Varying a minibinder against a Tenacibaculum NlpC/P60 protein

We begin with a 66-residue helical minibinder set against an NlpC/P60 domain-containing protein from Tenacibaculum. Every structure and effect on binding here is a computed estimate, presumably reasonable but never measured.

The target sequence: MYKNKILLLIIIGFIAFQFISQDDQELGEKEGQVATEKTKIKKLLAIANSYKDVSYKAGGTTKNGMDCSGLVNTSFRQIGIKLPRSSKAISTKGKEIPLVDVRLGDLLFFDIARLKGRINHVGLITSIESGEIFFIHSTTLKGVIISSMNESYWEKEFVLAKRIF

The starting binder: METKEERRARKERRVEELREEFKENFSPEIQEKHADGFFSFLSEALYFDDLPPPSVERLRRVLGIE

Computed backbone of the complex, before any changes:
């Protein structure tokens, strides 16, 4: 009787210890995943921002010239994420995010010249300041620039936002 | 010198000329293949009013039309 009560307390204590150790491990893994995600976003934005002022070039993916989806494609590839080459194909990937819930690293897709809902342009969110969304993208006339969703031109052509990771 | 309205009117005339030049200088196959890019280029030309009027040569280079 006395031996069985001591053994039961040891087993209960061991089970509680295992439960506590399991919880700490799970929390550590979640914190590690969040930190890795933040690090990937920071690296992604550093790469994309390094292309500011690069001239537009259809089919381009380098500092010698790039198009809108080329900027996104090469930036994501350098953090280990393979995306399709065209804006339309990229827009089918990831999770759709309501514009009010977007974050740095999310993609914005546009239908420039209102080609009946046909996506033809993409940008990468680089900052959000007091609710104002800024994105980097390659434009045909100015090359790689930062623009704002508060500009009516971009607001009117916006179609959807996507989160790749 | 040139007012904002005069500059915009000049840009619009040049955009229309470019539209006609695109039709004249490229085959229907090339026109179809690059139609979306061409319309985006024209849309930007009217929006970015601090840039010189676009040219067929610049359009060819930007769109990758050999």
């Amino acid at each position: 009787m006395y031996k069985n009560k001591i053994l039961l307390l040891i087993i209960i204590g061991f089970i509680a210890f295992q439960f506590i150790s399991q919880d700490d491990q799970e929390l550590g893994e979640k914190e590690g995943q969040v930190a890795t995600e933040k690090t990937k976003i920071k690296k992604l934005l550093a790469i994309a921002n390094s292309y500011k002022d690069v001239s537009y070039k259809a089919g381009g993916t380098t500092k010698n010239g790039m198009d809108c989806s080329g900027l996104v494609n090469t930036s994501f590839r350098q953090i280990g994420i393979k995306l399709p080459r065209s804006s339309k194909a990229i827009s089918t990937k990831g999770k759709e995010i309501p514009l009010v819930d977007v974050r740095l690293g999310d993609l914005l897709f546009f239908d420039i010249a209102r080609l009946k809902g046909r996506i033809n342009h993409v940008g990468l969110i680089t900052s959000i300041e007091s609710g104002e969304i800024f994105f980097i993208h390659s434009t045909t006339l100015k090359g790689v620039i930062i623009s704002s969703m508060n500009e009516s031109y971009w607001e009117k052509e916006f179609v959807l936002a996507k989160r790749i990771f | 010198m040139e007012t904002k309205e005069e500059r915009r009117a000049r840009k619009e005339r040049r955009v229309e000329e470019l539209r006609e030049e695109f039709k004249e200088n490229f085959s229907p196959e090339i026109q179809e293949k690059h139609a979306d890019g061409f319309f985006s280029f024209l849309s930007e030309a009217l929006y970015f009013d601090d840039l010189p009027p676009p040219s067929v040569e610049r359009l060819r280079r930007v769109l990758g039309i050999e």

The binder's second helix supplies much of the interface, with the following loop and the third helix alongside. Together they gather around the target's T139 to K142 loop. The second helix also reaches target L115 and R118 at one end and E151 and Y153 at the other, while the third meets target Y56 and A58. Each candidate is made from, and compared with, the parent sequence, meaning the best design so far. Changes always refer to the binder.

Binder F48, in the loop after the second helix, rests against target T139, L141, K142 and I145. Should F48R go into a round of affinity maturation? No, it is predicted to undermine binding. The candidate has no reliable placement on the target, so we cannot read new contacts. Arginine probably suits this largely nonpolar patch poorly, especially beside a lysine.

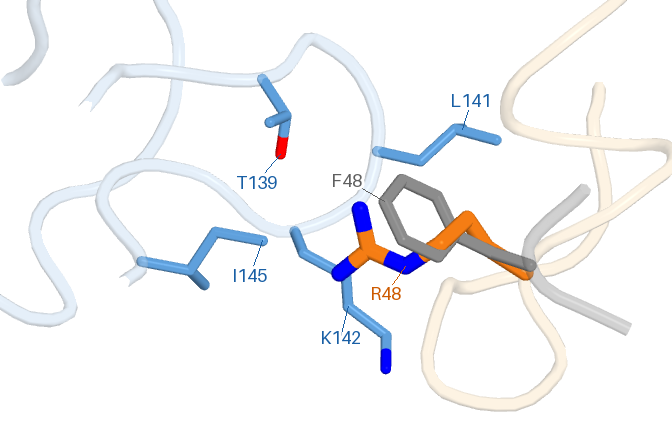
F48R is overlaid on the parent's pose, with the old side chain gray, the new one orange, and target T139, L141, K142 and I145 blue. In every panel, a dashed line is a polar contact in that particular model; the text counts only contacts that most of the models share.

On the binder's second helix, E44 hydrogen bonds to target T140 and the backbone of T140 and L141, while Y47 bonds to target E151 and leans on Y153. Binder loop residue L51 touches target L141 and K142. Does E44F+Y47L+L51S outperform the parent sequence? No, it is predicted to underperform, and its position is uncertain. Phenylalanine cannot make glutamate's hydrogen bonds, but any of the three changes could contribute.

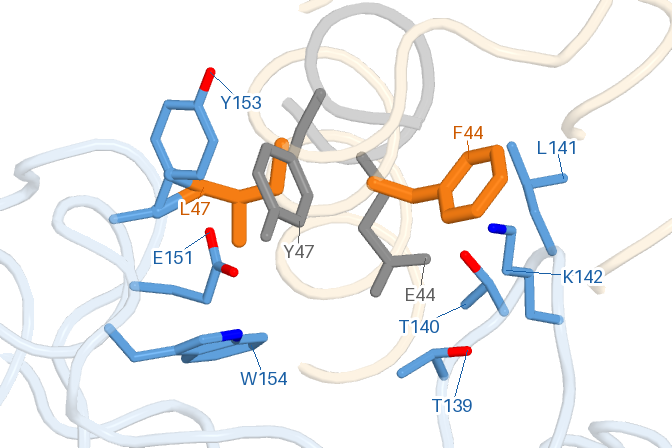
E44F and Y47L are shown with target T139 to K142, E151, Y153 and W154.

Return to binder F48 and its patch around target L141 and I145. Would swapping in F48I improve our binder? No, the prediction is a setback, with no dependable binding geometry. Since isoleucine and arginine both fall short, the patch may need the ring's breadth and reach as well as its nonpolar character.

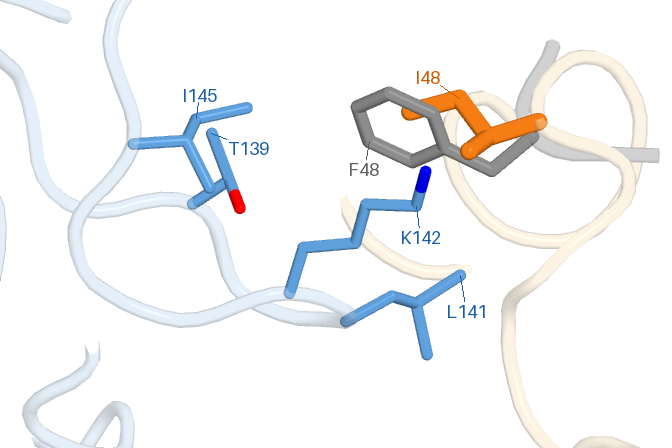
F48I is overlaid on the parent's pose beside target T139, L141, K142 and I145.

Binder F41, on the second helix, lies against target L141. Is the predicted effect of F41R on affinity positive, negative or null? Strongly negative. No clear arrangement of the complex emerges, but a charged group is presumably a poor partner for a leucine side chain.

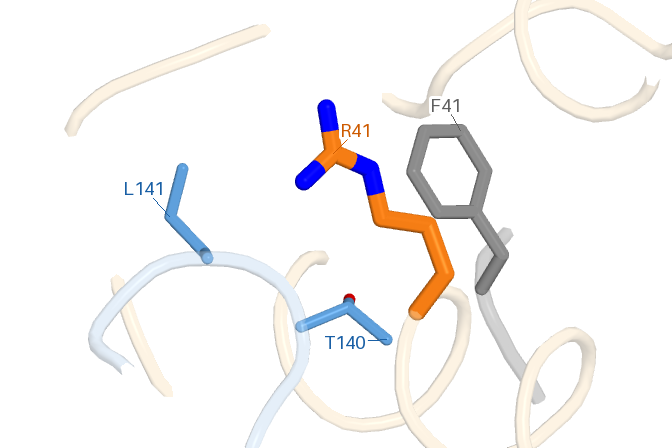
F41R appears with target T140 and L141.

Binder V62, on the third helix, touches target Y56 and T140 and shares a backbone hydrogen bond with A58. Binder Y47 meets target E151 and Y153, and binder L51 meets target L141 and K142. After Y47A+L51G+V62I, does predicted binding go down? Yes, it does, and the contacts become uncertain. Alanine and glycine probably give up useful packing, though we cannot separate their effects from that of V62I.

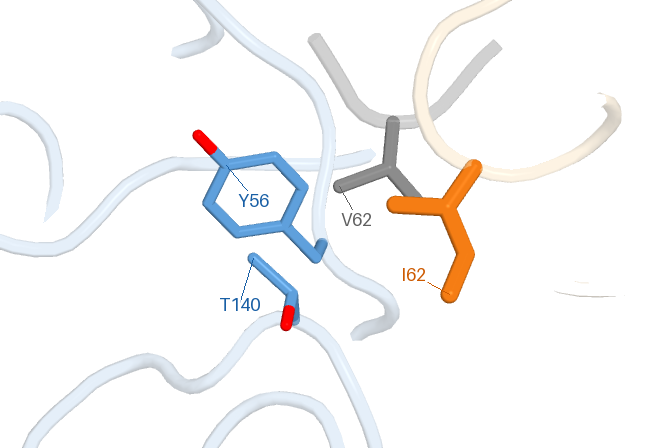
V62I appears with target Y56 and T140.

Now take binder Y47 alone, beside target E151 and Y153. Does Y47T hurt or help? It hurts predicted binding, leaving no trustworthy pose. Threonine keeps a hydroxyl, but it is probably too short to reach tyrosine's partners, and its branching near the backbone tends to suit helices poorly.

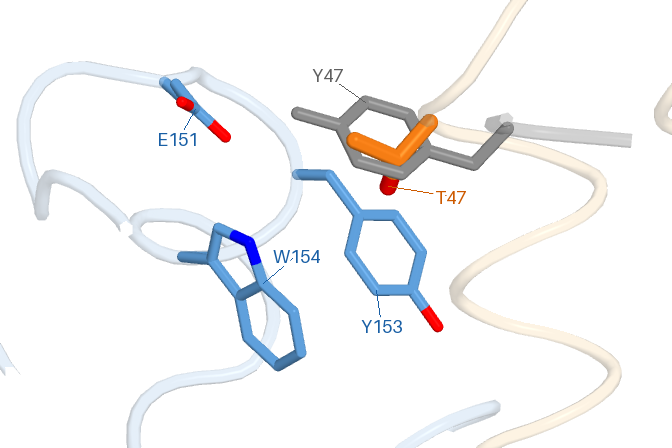
Y47T is shown with target E151, Y153 and W154.

Binder Y47 offers its hydroxyl to target E151 and its ring to Y153. Should Y47F go into affinity maturation? It is optional, since predicted binding is about the same, and the parent sequence stays. F47 still lies against Y153, while the E151 bond disappears, as does binder F48's contact with target T139. The ring seems to matter more than the hydroxyl.

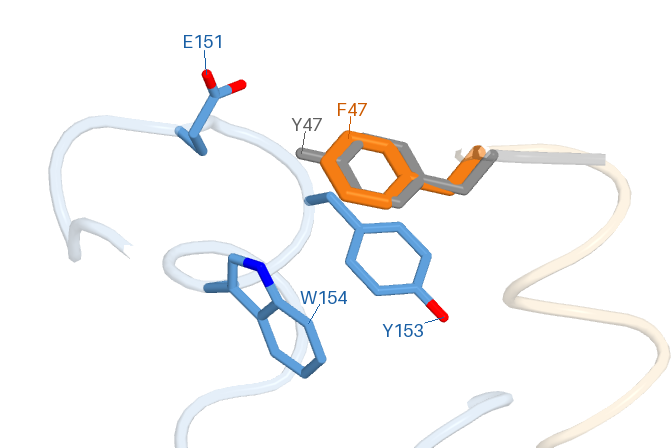
Y47F is shown with target E151, Y153 and W154.

F41Y adds a hydroxyl to the binder ring that touches target L141. Is it fair to say this candidate outperforms the parent sequence? No, it underperforms in the prediction, and where it sits is unclear. Considering arginine too, we can infer that this position dislikes polar groups, although extra length could also matter.

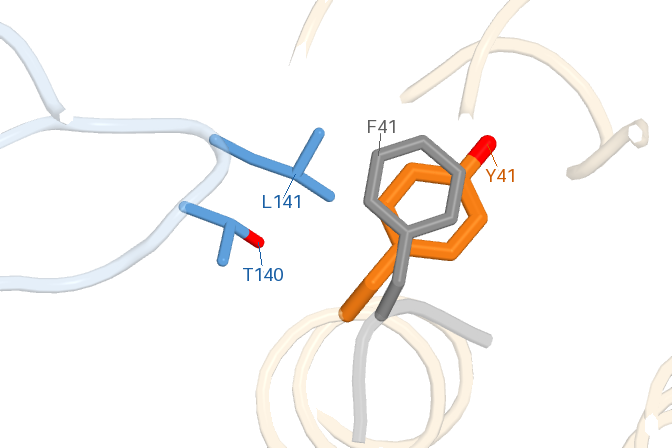
F41Y appears beside target T140 and L141.

Y47R puts a positive charge where the binder's tyrosine meets target E151 and Y153. Would that swap be an improvement? No, it is a predicted setback, without a settled pose. One can imagine a salt bridge to E151, but a flexible arginine apparently cannot make up for the aromatic ring.

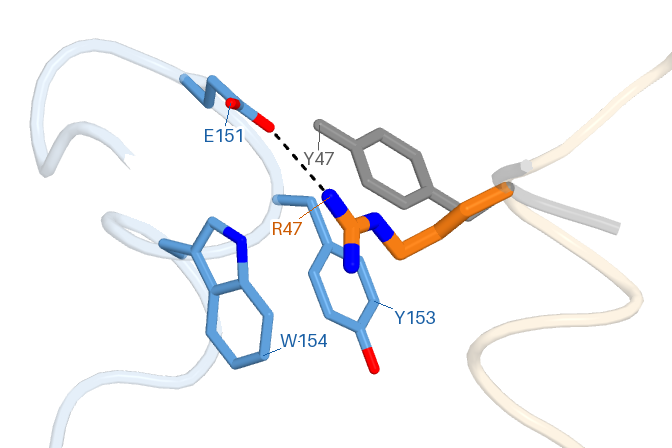
Y47R appears beside target E151, Y153 and W154.

Binder F39, on the second helix, touches target L115. Binder F41 and L51 both meet target L141, with L51 also reaching K142. Is the predicted effect of F39E+F41I+L51I positive, negative or null? Strongly positive, and this becomes the parent sequence. E39 only grazes target A113, I41 contacts both T140 and L141, and I51 keeps the leucine's partners. Binder P54 also gains contact with L141. The isoleucines may fit the target loop more snugly while glutamate faces mostly water, but no single change can claim the credit.

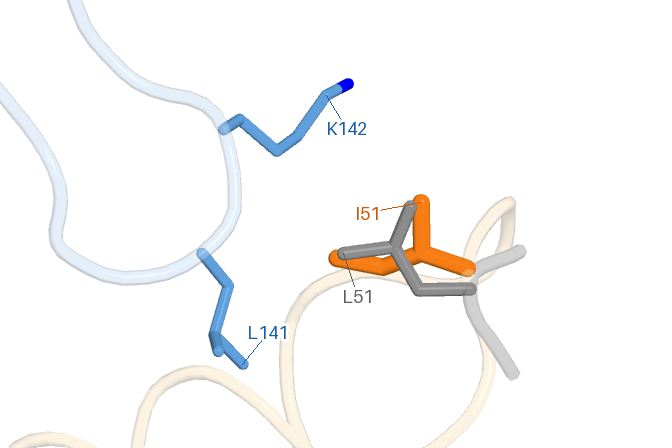
L51I is shown with target L141 and K142.

In this parent sequence, binder Y47 hydrogen bonds to target E151 and W154 and rests against Y153 and W154. After Y47F, does predicted binding go down? No, it stays about level, and tyrosine is retained. F47 touches all three residues without the hydrogen bonds, again suggesting that the ring does most of the work.

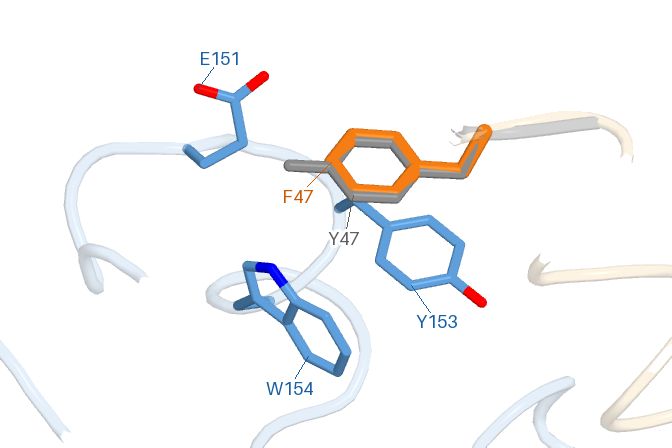
Y47F is drawn among target E151, Y153 and W154.

Binder loop residue D50 forms a salt bridge with target K142. Does D50W hurt or help? It helps predicted binding and is carried forward. W50 lies against K142 and hydrogen bonds to it through the binder's backbone. Binder R61 gains hydrogen bonds to target S55 and the Y56 backbone, though it also nears the like-charged K57. Binder I51 loses contact with K142, and binder P54 with L141. A broad ring along the lysine's hydrocarbon stem may be worth more than the salt bridge, and the R61 bonds may contribute.

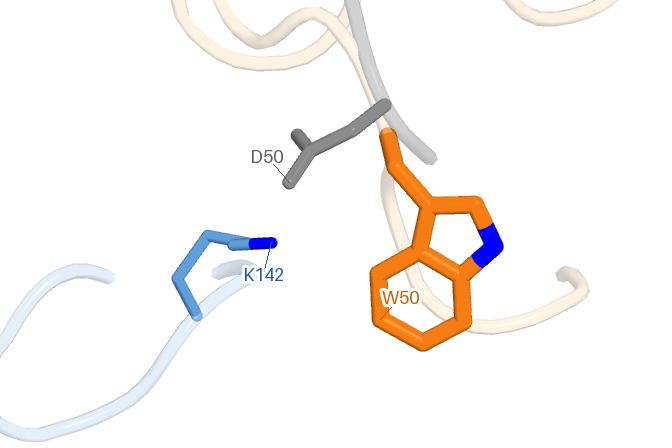
D50W is shown with target K142.

Binder S40, on the second helix, only brushes target I112, L115 and N120. Should S40E go into affinity maturation? Yes, it is predicted to boost binding, and it joins the parent sequence. E40 presses against I112 and N120 and hydrogen bonds to N120. The longer side chain seems to span a gap that serine leaves open, bringing a carboxylate to the asparagine's amide.

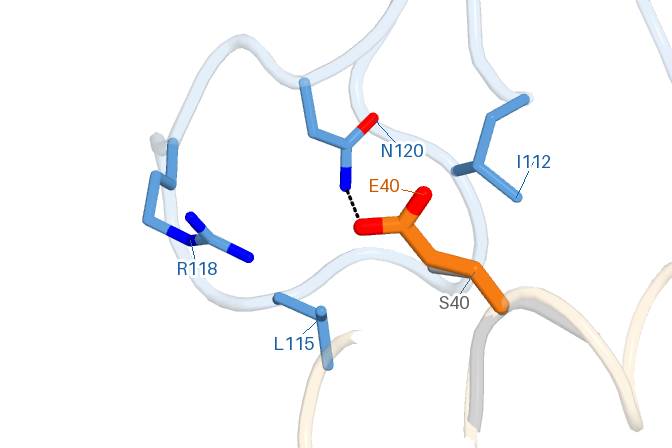
S40E is shown with target I112, L115, R118 and N120.

Binder Y47 now rests against target Y153 and W154 and hydrogen bonds to W154. Can we say that Y47I outperforms the parent sequence? No, its predicted binding is weaker. I47 reaches only Y153. Binder P52 gains contact with target L141, but binder D36 loses its salt bridge to target R118, E40 its packing against N120, and E44 its backbone bond to Y153. A smaller, branched side chain apparently cannot cover both target rings, and the helix may shift as a result.

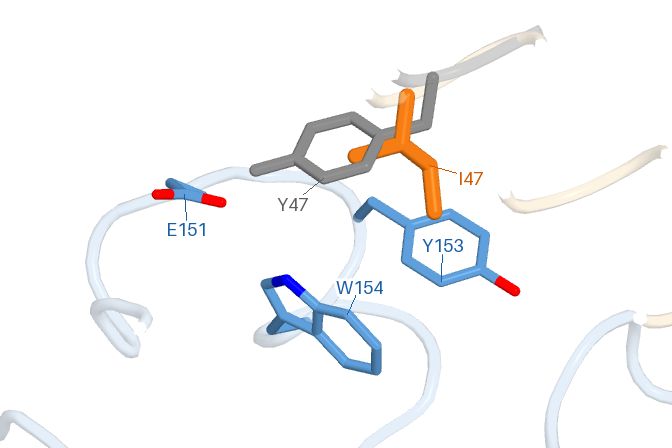
Y47I appears with target E151, Y153 and W154.

Binder E44 nestles against target T139, T140 and L141, hydrogen bonding to the latter two, while its backbone bonds to target Y153. Would swapping in E44M improve our binder? No, it is a large predicted setback, with no convincing placement. Methionine has similar reach but no carboxylate, so the side chain's hydrogen bonds to the loop are probably an anchor.

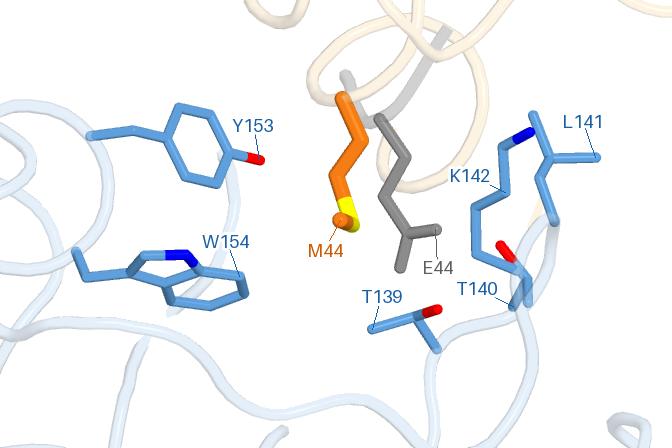
E44M appears with target T139 to K142, Y153 and W154.

On the third helix, binder R61 touches target K57 and hydrogen bonds to S55 and the backbones of Y56, A58 and N64. Binder V62 meets target Y56 and T140, and binder Y47 meets target Y153 and W154. Is the predicted effect of Y47L+R61E+V62A positive, negative or null? Strongly negative, and the complex is too uncertain to inspect. Glutamate might complement K57, but the combined loss of the ring, arginine's bonds and valine's bulk plausibly outweighs that.

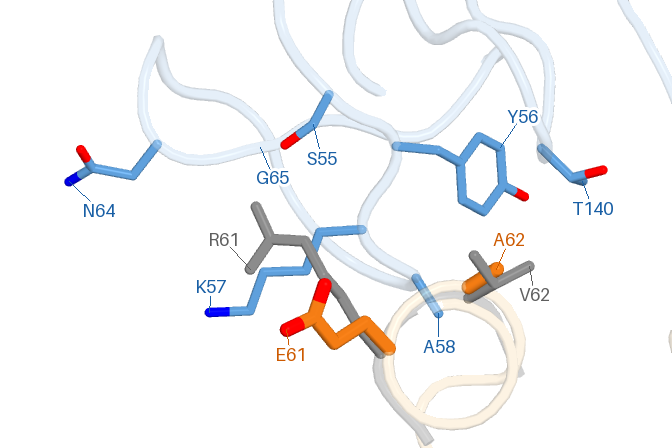
R61E and V62A are overlaid on the parent's pose beside target S55 to A58, N64, G65 and T140.

Binder E40 touches target I112 and bonds to N120, binder Y47 covers target Y153 and W154, and binder V62 meets target Y56 and T140. After E40Q+Y47S+V62I, does predicted binding fall? Yes, it falls. Q40 keeps its packing but lacks the hydrogen bond, S47 touches only Y153, and I62 keeps valine's partners. Binder D36 also loses its salt bridge to target R118. The missing ring is a likely cause, given the single changes at 47, though the other two may contribute.

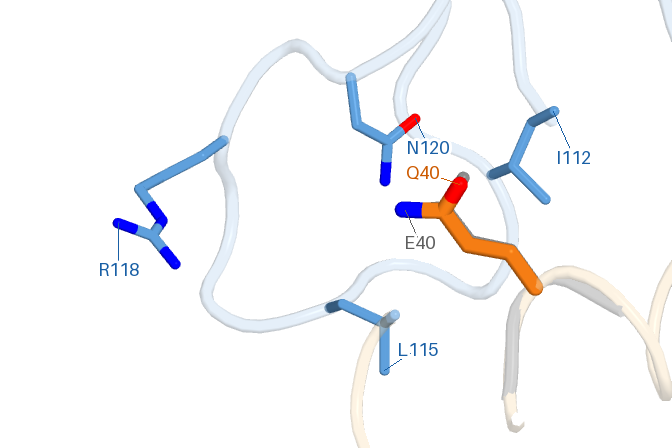
E40Q is shown with target I112, L115, R118 and N120.

Y47D places a short acid where the binder's ring meets target Y153 and W154. Does it hurt or help? It hurts predicted binding greatly, and no reliable pose remains. Aspartate probably both gives up aromatic packing and brings a negative charge near target E151.

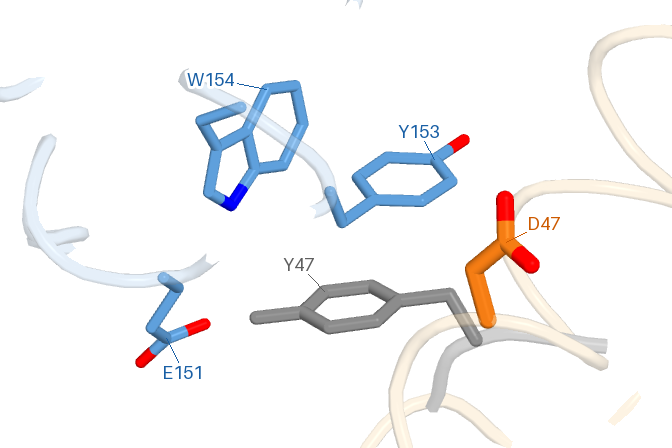
Y47D is overlaid on the parent's pose beside target E151, Y153 and W154.

Binder L18, on the first helix, has no consistent target contact. Binder S43, on the second, hydrogen bonds to target Y153, and binder R61 bonds to target S55, Y56, A58 and N64. Should L18Y+S43E+R61K go into affinity maturation? No, it is predicted to undermine binding severely. Y18 and binder P52 gain contact with target L141, but E43 trades the Y153 bond for contact with target A113. K61 keeps S55, K57 and A58 while losing Y56 and N64. The D36 salt bridge also goes, along with the packing of binder E40 against N120 and binder I41 against T140. These scattered losses probably outweigh the gains, though we cannot assign them to one change.

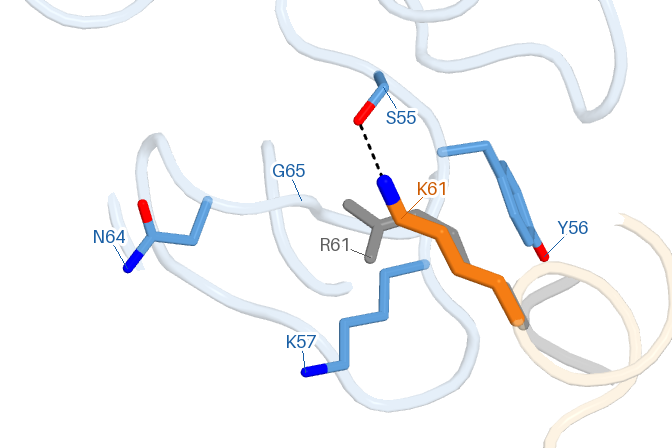
R61K is shown with target S55, Y56, K57, N64 and G65.

The best design overall carries F39E+S40E+F41I+D50W+L51I. It is predicted to bind far better than the start, and its interface is modelled with confidence.

Its sequence: METKEERRARKERRVEELREEFKENFSPEIQEKHADGFEEILSEALYFDWIPPPSVERLRRVLGIE

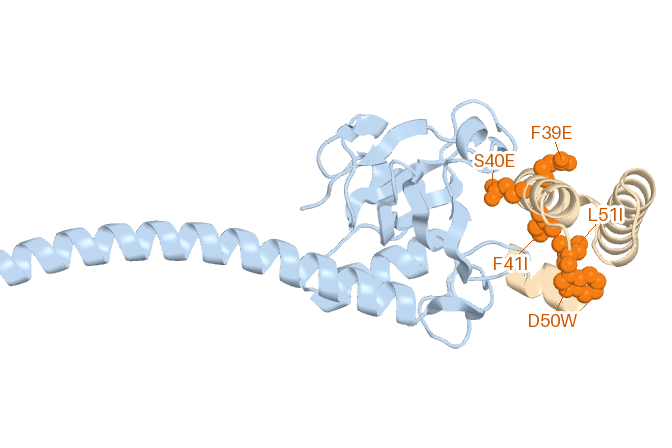
The whole final complex shows the target in pale blue and the binder in pale orange, with side chains that differ from the start as orange spheres.

So what does this target want from a binder? Around its T139 to K142 loop, the predictions favor a hydrogen-bonding glutamate at binder position 44, surrounded by nonpolar side chains: phenylalanine at 48, tryptophan at 50, and isoleucines at 41 and 51, the last two supported only in combination with E39. Against target Y153 and W154, they favor an aromatic ring at binder 47, either tyrosine or phenylalanine.

Farther out, the favored design pairs binder E40 with target N120, binder D36 with target R118, and binder S43 with target Y153, while binder R61 and V62 hold the target loop around Y56. Of these, only E40 has been tested by a change of its own. The predictions argue against removing the carboxylate at 44, giving up the ring at 47 or 48, or putting arginine or tyrosine at 41. Among single changes, the ones most to avoid are arginine at 41, methionine at 44 and aspartate at 47.